User: Here are a bacterial 3-dehydroquinate dehydratase and a nanobody designed against it.

Target: MAKKQIEPGTKPLICTPLVGTTKELIFEQLQQVLSKRPDVIEWRADFFQDIANTDAVVAIAKQIQALCGDAPLIFTIRSQFEGGQPIALSDAEVIELDAAICKAAAAEYVDCELRNDLQRINKLRQAASQSGTKIIGSFHNFHQTPSRADIVNKLAEAAEKQLDVAKVAVMPQTLEDVLTLLSATLEAKSRLSIPLITMSMGKYGMVSRMIGGVFGTSLTFAVGAQASAPGQVPIEELRTVLQTVENTMGN

Starting nanobody: EVQLVESGGGLVQPGGSLRLSCAASGRINSIGSLGWYRQAPGKGRELVAGINIRNGGTGYADSVKGRFTISRDNAKNTLYLQMNSLRPEDTAVYYCAFQKIIEGFGPLELEFYWGQGTLVTVSS

Computed backbone of the complex, before any changes:
């Protein structure tokens, strides 16, 4: 079955992450999430207790991928510096694991944080090119929203480093911060040819997850179950909002 | 509600050691992480070290790796930071933090609970 692709457009794809700490919990989550038919699945492997076991990680990624139908899999190890879980792997070891995922073709996308030096990014690009795996160059700030120019520059950095997708997620302290993120997205859309994934997080930023496609985001995130905190949107509700926006804009 | 209280800061000479403690009260669930952050005068708050609540996995900033050790006493619900070979650039207010995972399938969102901080000064 042909996999959906993250491409520039007016209706973003809906992604739902898996955050299970054990193999059993990961697949339990996957079953629940798949019943809601997300467009994209992300495996947040930083939650996995055996992340240092490369063979286990690759095997699980392949099993997830096989169950996802036409939904592509994003393999993500989020560092603790950008809001992920602490893990006993160095940055170089994370890149080696990402490269192993690429070499096994175990995911359609791999997330690579832009904080990695260019040598590490290029090593991952070599592994990804062999299998056709695409790389998402990402940046996360869970504490504040940088200036519009800084956000645009971070998105442009992914393109300059020849990555396939640019991702920026930032935390608003005010509604004006949400406008800053959306404005940066619109500017980057006009300047960059690769797809963008942007979001303003938290309760203030929830609107960016609903309407960000108008400004240029190609992927948005939803929870697979009922939302339990401000700023989370269940898949079904988000799908309805995105469809309403698309219909109203005459697409 | 989670409450975090740091202690153990103080004045120490370069090359010295300190041990910070963070007493946690309230509900610390099995998913998420605890960590130490620091903020030097005029600078942003930066992550120093973290520990995964469920599996005990640890991570360190490059600037402290090999010198600092994070650990947790689950029975006392207390987080520690052993700081050895201290340098003047380690001078900062140190904060204990709980990075709580928002329940559900897709928490790209985190909620942070912070202590009030404890000052560490490294000076001859």
């Amino acid at each position: 079955m042909a996999k959906k692709q993250i491409e520039p457009g007016t209706k973003p794809l809906i992604c739902t992450p898996l955050v299970g700490t054990t193999k059993e919990l990961i697949f339990e989550q996957l079953q629940q999430v798949l019943s809601k038919r997300p467009d994209v699945i992300e495996w947040r492997a930083d939650f996995f207790q055996d992340i240092a076991n490369t063979d286990a990680v690759v095997a699980i990624a392949k099993q997830i991928q096989a169950l996802c139908g036409d939904a592509p899999l994003i393999f993500t190890i989020r560092s603790q510096f950008e809001g992920g879980q602490p893990i006993a792997l160095s940055d170089a070891e994370v890149i080696e694991l990402d490269a192993a995922i690429c070499k096994a073709a175990a995911a359609e996308y791999v997330d690579c944080e832009l904080r990695n030096d260019l040598q590490r990014i290029n090593k991952l690009r070599q592994a990804a090119s062999q299998s056709g795996t695409k790389i998402i160059g990402s940046f996360h700030n869970f504490h504040q929203t940088p200036s519009r120019a800084d956000i645009v520059n971070k998105l442009a950095e992914a393109a300059e480093k020849q990555l396939d997708v640019a991702k920026v997620a930032v935390m608003p302290q005010t509604l004006e911060d949400v406008l800053t993120l959306l404005s940066a997205t619109l500017e980057a859309k006009s300047r960059l040819s690769i797809p963008l994934i942007t979001m303003s997080m938290g309760k203030y930023g929830m609107v960016s997850r609903m309407i960000g496609g108008v400004f240029g985001t190609s992927l948005t995130f939803a929870v697979g179950a009922q939302a339990s905190a401000p700023g989370q949107v269940p898949i079904e509700e988000l799908r309805t909002v995105l469809q309403t926006v698309e219909n109203t804009m005459g697409n | 509600e989670v409450q975090l209280v740091e202690s153990g800061g103080g004045l120490v000479q370069p090359g010295g050691s300190l041990r910070l403690s963070c007493a946690a009260s309230g509900r610390i669930n099995s998913i998420g992480s605890l960590g130490w952050y620091r903020q030097a005068p005029g600078k942003g708050r930066e992550l120093v070290a973290g520990i995964n609540i469920r599996n005990g996995g640890t991570g360190y900033a490059d600037s402290v790796k090999g010198r600092f050790t994070i650990s947790r006493d689950n029975a006392k619900n207390t987080l520690y930071l052993q700081m050895n070979s201290l340098r003047p650039e380690d001078t900062a207010v140190y904060y204990c933090a709980f990075q709580k995972i928002i329940e559900g399938f897709g928490p790209l969102e985190l909620e942070f609970y912070w202590g009030q901080g404890t000052l560490v000064t490294v000076s001859s």

How does the design sit?

Reply: All structures and binding effects here come from computer prediction, not experiment. Numbering runs sequentially along each chain, without an antibody scheme.

The binder's CDR1, CDR2 and framework L47 meet the target loop spanning Q80 to P86, while binder I31 and I101 rest against target F47. CDR3 reaches further: its E103 backbone hydrogen-bonds to target S228 and Q232, its E109 forms a salt bridge with target R209, and its L110 and F112 lie against target F142 and H143, respectively.

User: With that as the template, would a mutant carrying G50K and P107R outcompete it?

Reply: No, it is predicted to lose badly. In the template, binder G50 grazes target Q80 and P86, and binder P107 rests on target V19. The mutant has no reliable pose, so contacts cannot explain the loss, and neither substitution can be blamed individually.

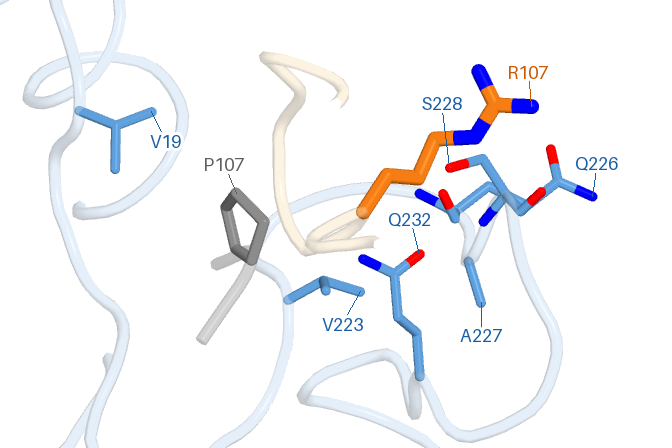
P107R overlaid on the template's pose near target V19, V223 and S228, with the old side chain gray, the new one orange and target residues blue. In every panel, a dashed line is a polar contact in that particular model; the description keeps to bonds found in a majority of the models.

User: Does S33A improve recognition of the target?

Reply: No, predicted recognition is unaffected, so the template stays. Either residue in this CDR1 position sits against target P86, suggesting that the serine hydroxyl is dispensable.

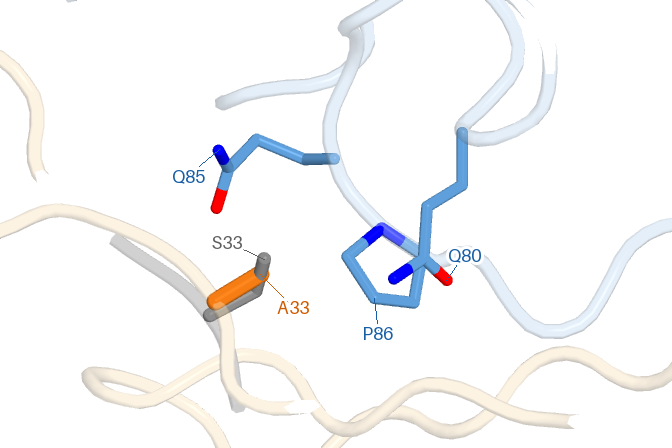
S33A beside target Q80, Q85 and P86.

User: If you tried G59F, what would you anticipate for binding?

Reply: A predicted decline. The backbone of G59, in CDR2, hydrogen-bonds to target Q80. Phenylalanine lies against target Q80, F81 and P86 but loses that bond, and binder N52 loses its bond to target Q85. The added nonpolar contact apparently fails to compensate.

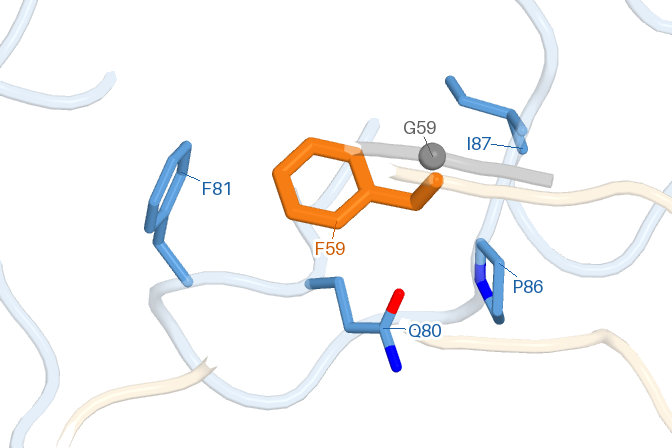
G59F with target Q80, F81, P86 and I87.

User: Would G50Y make a stronger or a weaker candidate?

Reply: Far weaker, the prediction suggests. Glycine at this CDR2 position lies close to target Q80 and P86, and with tyrosine no dependable pose emerges. There may simply be no room for a ring.

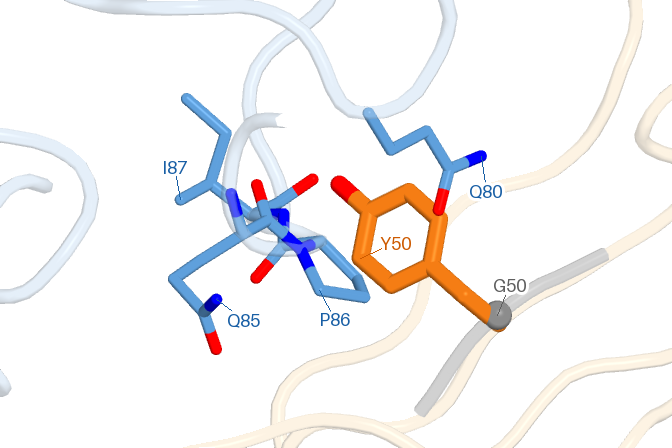
G50Y overlaid on the template's pose near target Q80, Q85 and P86.

User: What is your verdict on E103D: a help, a hindrance, or neither?

Reply: Neither, as modelled, and it is not kept. This CDR3 residue bonds through its backbone, which may explain why a shorter acid is tolerated. Aspartate retains the hydrogen bond to target S228, though not the one to Q232.

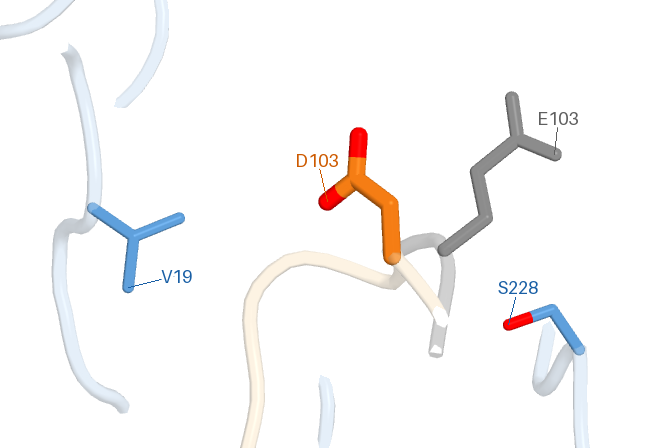
E103D near target V19 and S228.

User: Characterise the binding outcome of I31L.

Reply: Improved predicted binding, and this mutant becomes the template. Isoleucine in CDR1 leans on target F47, whereas leucine only brushes target T21, so the local contacts do not explain the gain. Elsewhere, binder F112 gains contact with target F142, and binder W114 with target H143. G59F shows those same gains while faring worse, so they guarantee nothing.

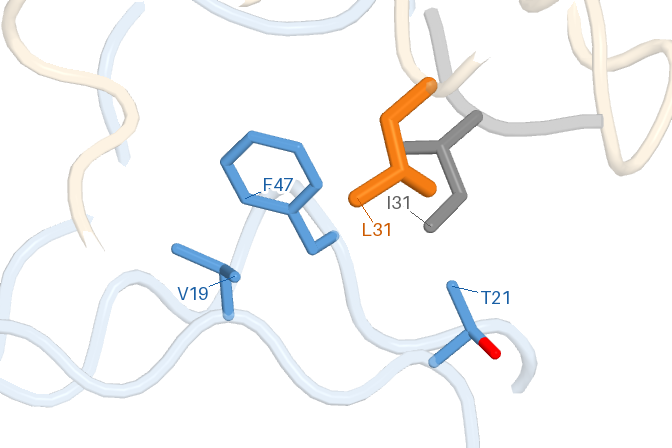
I31L among target V19, T21 and F47.

User: Would G57F outcompete this template?

Reply: Plausibly not; the predictions look evenly matched, so the template stands. G57 in CDR2 skims target P86, while phenylalanine reaches target I87 and A88, and binder R54 gains a hydrogen bond to the backbone of target F47. However, binder F105 loses contact with target V33, G224 and A225, perhaps cancelling the benefit.

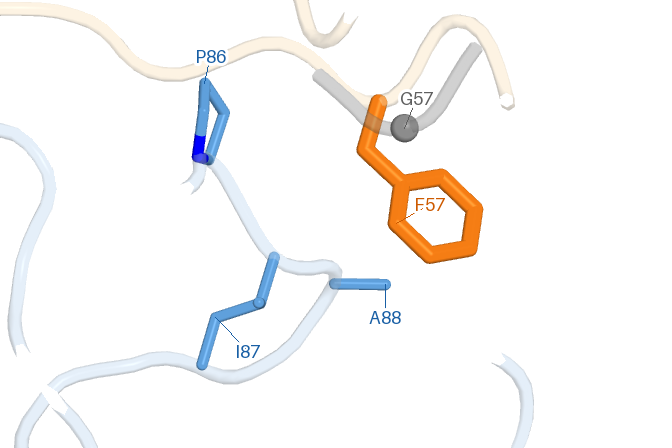
G57F alongside target P86, I87 and A88.

User: Does G57A improve recognition?

Reply: Yes, computed recognition improves, and G57A joins I31L in the template. Alanine trades glycine's faint contact with target P86 for a seat against I87. Binder N52 and R54 also gain hydrogen bonds to the backbones of target P86 and F47, respectively. A methyl group seems enough to engage this nonpolar spot, without the CDR3 losses that accompany phenylalanine.

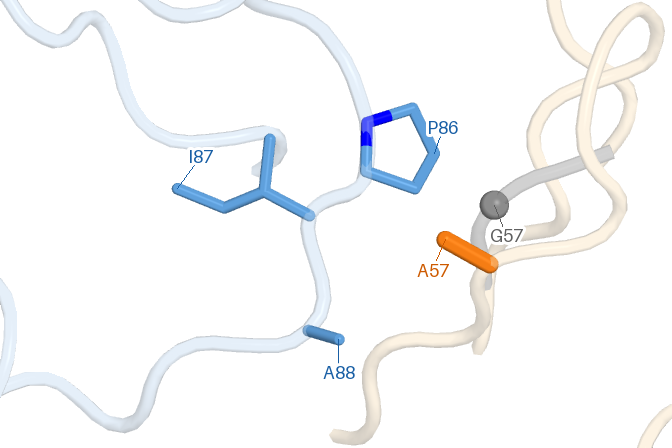
G57A alongside target P86, I87 and A88.

User: What would you anticipate from L31H with Q99T?

Reply: Essentially no change in predicted binding, and neither is adopted. Binder L31 lightly touches target T21, F47 and Q85; histidine is similarly loose against V19, T21 and Q85. In CDR3, Q99 only skirts target G83 and G84, and threonine makes no lasting contact. There seems to be little to lose at either position.

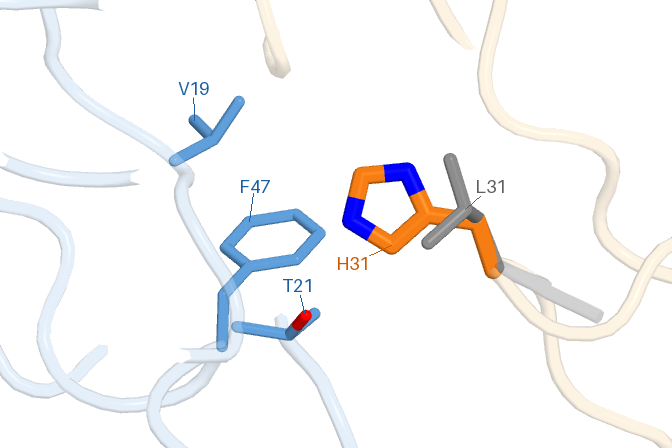
L31H near target V19, T21 and F47.

User: Is a mutant with N29F and Q99G a stronger or a weaker candidate?

Reply: Weaker, by prediction. Binder position 29, in CDR1, stays clear of the target either way, and glycine gives up Q99's slight contact with target G83 and G84. Binder S33 also leaves target P86, and binder P107 leaves target P17. Altered loop shapes could be responsible, but the substitutions' effects cannot be separated.

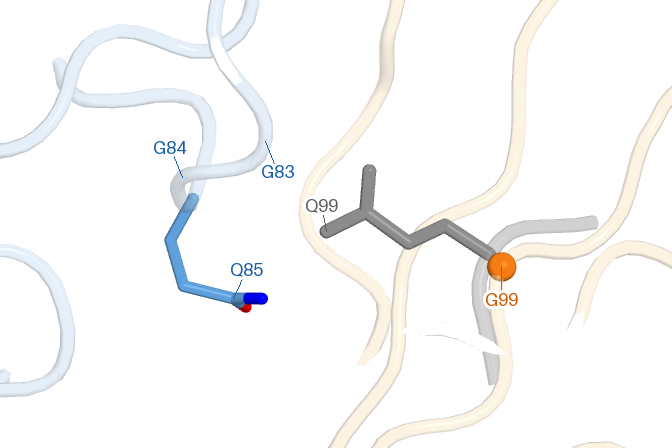
Q99G beside target G83, G84 and Q85.

User: Is G59H a help, a hindrance, or neither?

Reply: A predicted hindrance. Histidine meets target F81 and P86 but, like phenylalanine, forfeits glycine's backbone bond to target Q80. Binder R54 also loses its bond to target F47. A more polar ring seems to suit this spot no better.

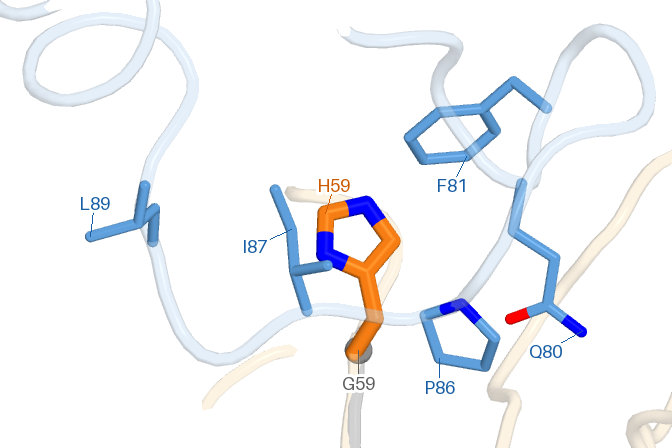
G59H with target Q80, F81, P86 and I87.

User: Characterise the outcome of G50Q.

Reply: Severely impaired binding is predicted. In the current template, binder G50 makes a backbone hydrogen bond to target Q80. Glutamine instead bonds to the backbone of target G84 and presses against P86. Meanwhile, binder S33 and N52 lose their hold on target P86, and binder R54 its bond to target F47. As with tyrosine, crowding is a likely cause.

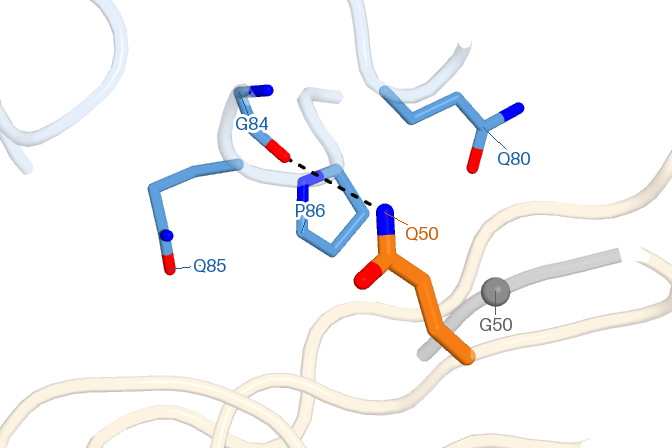
G50Q amid target Q80, G84, Q85 and P86.

User: Would L108I outcompete the template?

Reply: Plausibly not; they are modelled as level, so leucine stays. This CDR3 residue makes only glancing contact, with target F142 and M201 as leucine, or R44 and F142 as isoleucine. Such a loose fit probably accommodates either shape.

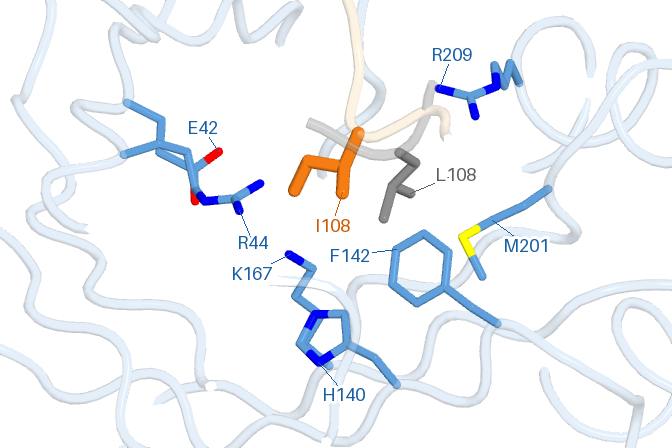
L108I surrounded by target residues including R44, F142, M201 and R209.

User: Do R54N and Q99R together improve recognition?

Reply: Yes, predicted recognition improves, and both enter the template. At binder position 54, asparagine keeps the contact with target T21 but gives up arginine's contact with Q49 and bond to the F47 backbone. At position 99, glutamine's marginal contact gives way to hydrogen bonds with the backbones of target Q80 and G84. Arginine's long, donor-rich side chain suits backbone carbonyls, which could explain the gain, although neither substitution appears alone.

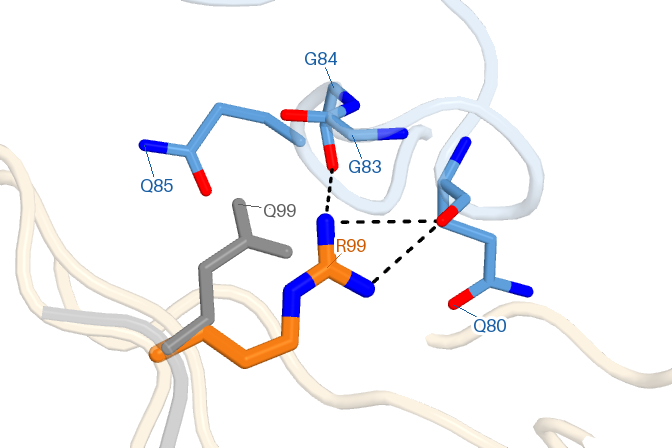
Q99R with target Q80, G83, G84 and Q85.

User: What would you anticipate from G59V?

Reply: A steep predicted decline, so it is dropped. Valine contacts target Q80, F81 and P86, but the hydrogen bonds to Q80 from binder positions 50, 59 and 99 disappear. Its branching close to the backbone may prevent the close approach that glycine allows.

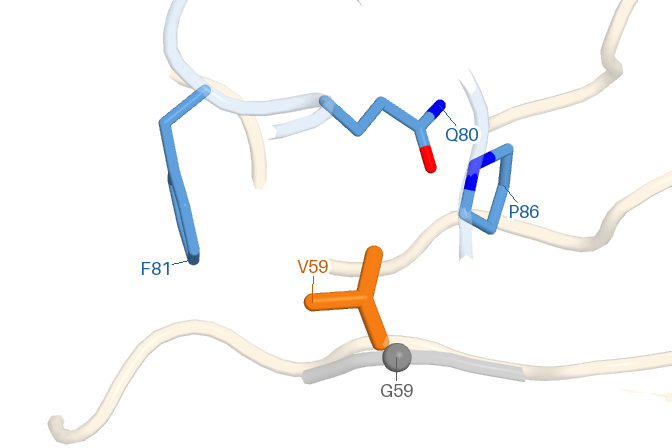
G59V against target Q80, F81 and P86.

User: Which design comes out best overall?

Reply: The one carrying I31L, R54N, G57A and Q99R. It is predicted to bind far better than the start, with a confidently modelled interface.

Final sequence: EVQLVESGGGLVQPGGSLRLSCAASGRINSLGSLGWYRQAPGKGRELVAGININNGATGYADSVKGRFTISRDNAKNTLYLQMNSLRPEDTAVYYCAFRKIIEGFGPLELEFYWGQGTLVTVSS

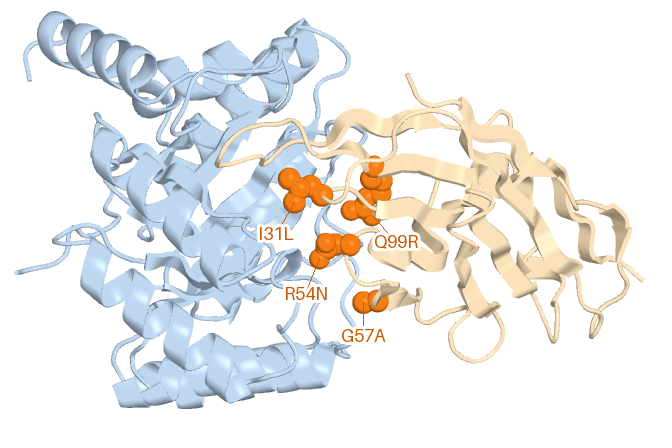
The final complex, with the target pale blue, the binder pale orange and side chains that differ from the start as orange spheres.

User: What does this target want from a binder?

Reply: The predictions favor a close fit to the target loop from Q80 to I87. Keep glycine at binder positions 50 and 59, whose backbones bond to target Q80. They also favor a small residue at 33 against target P86, alanine at 57 against target I87, leucine over isoleucine at 31, and asparagine at 54 paired with arginine at 99.

In CDR3, the modelled interface retains the salt bridge from binder E109 to target R209 and the contacts of binder I101, F105, L110 and F112, though these positions are untested. Binder positions 103 and 108 tolerate conservative swaps. Above all, avoid adding bulk at 50 or 59, where every replacement tried is predicted to weaken binding, even when it makes new contacts.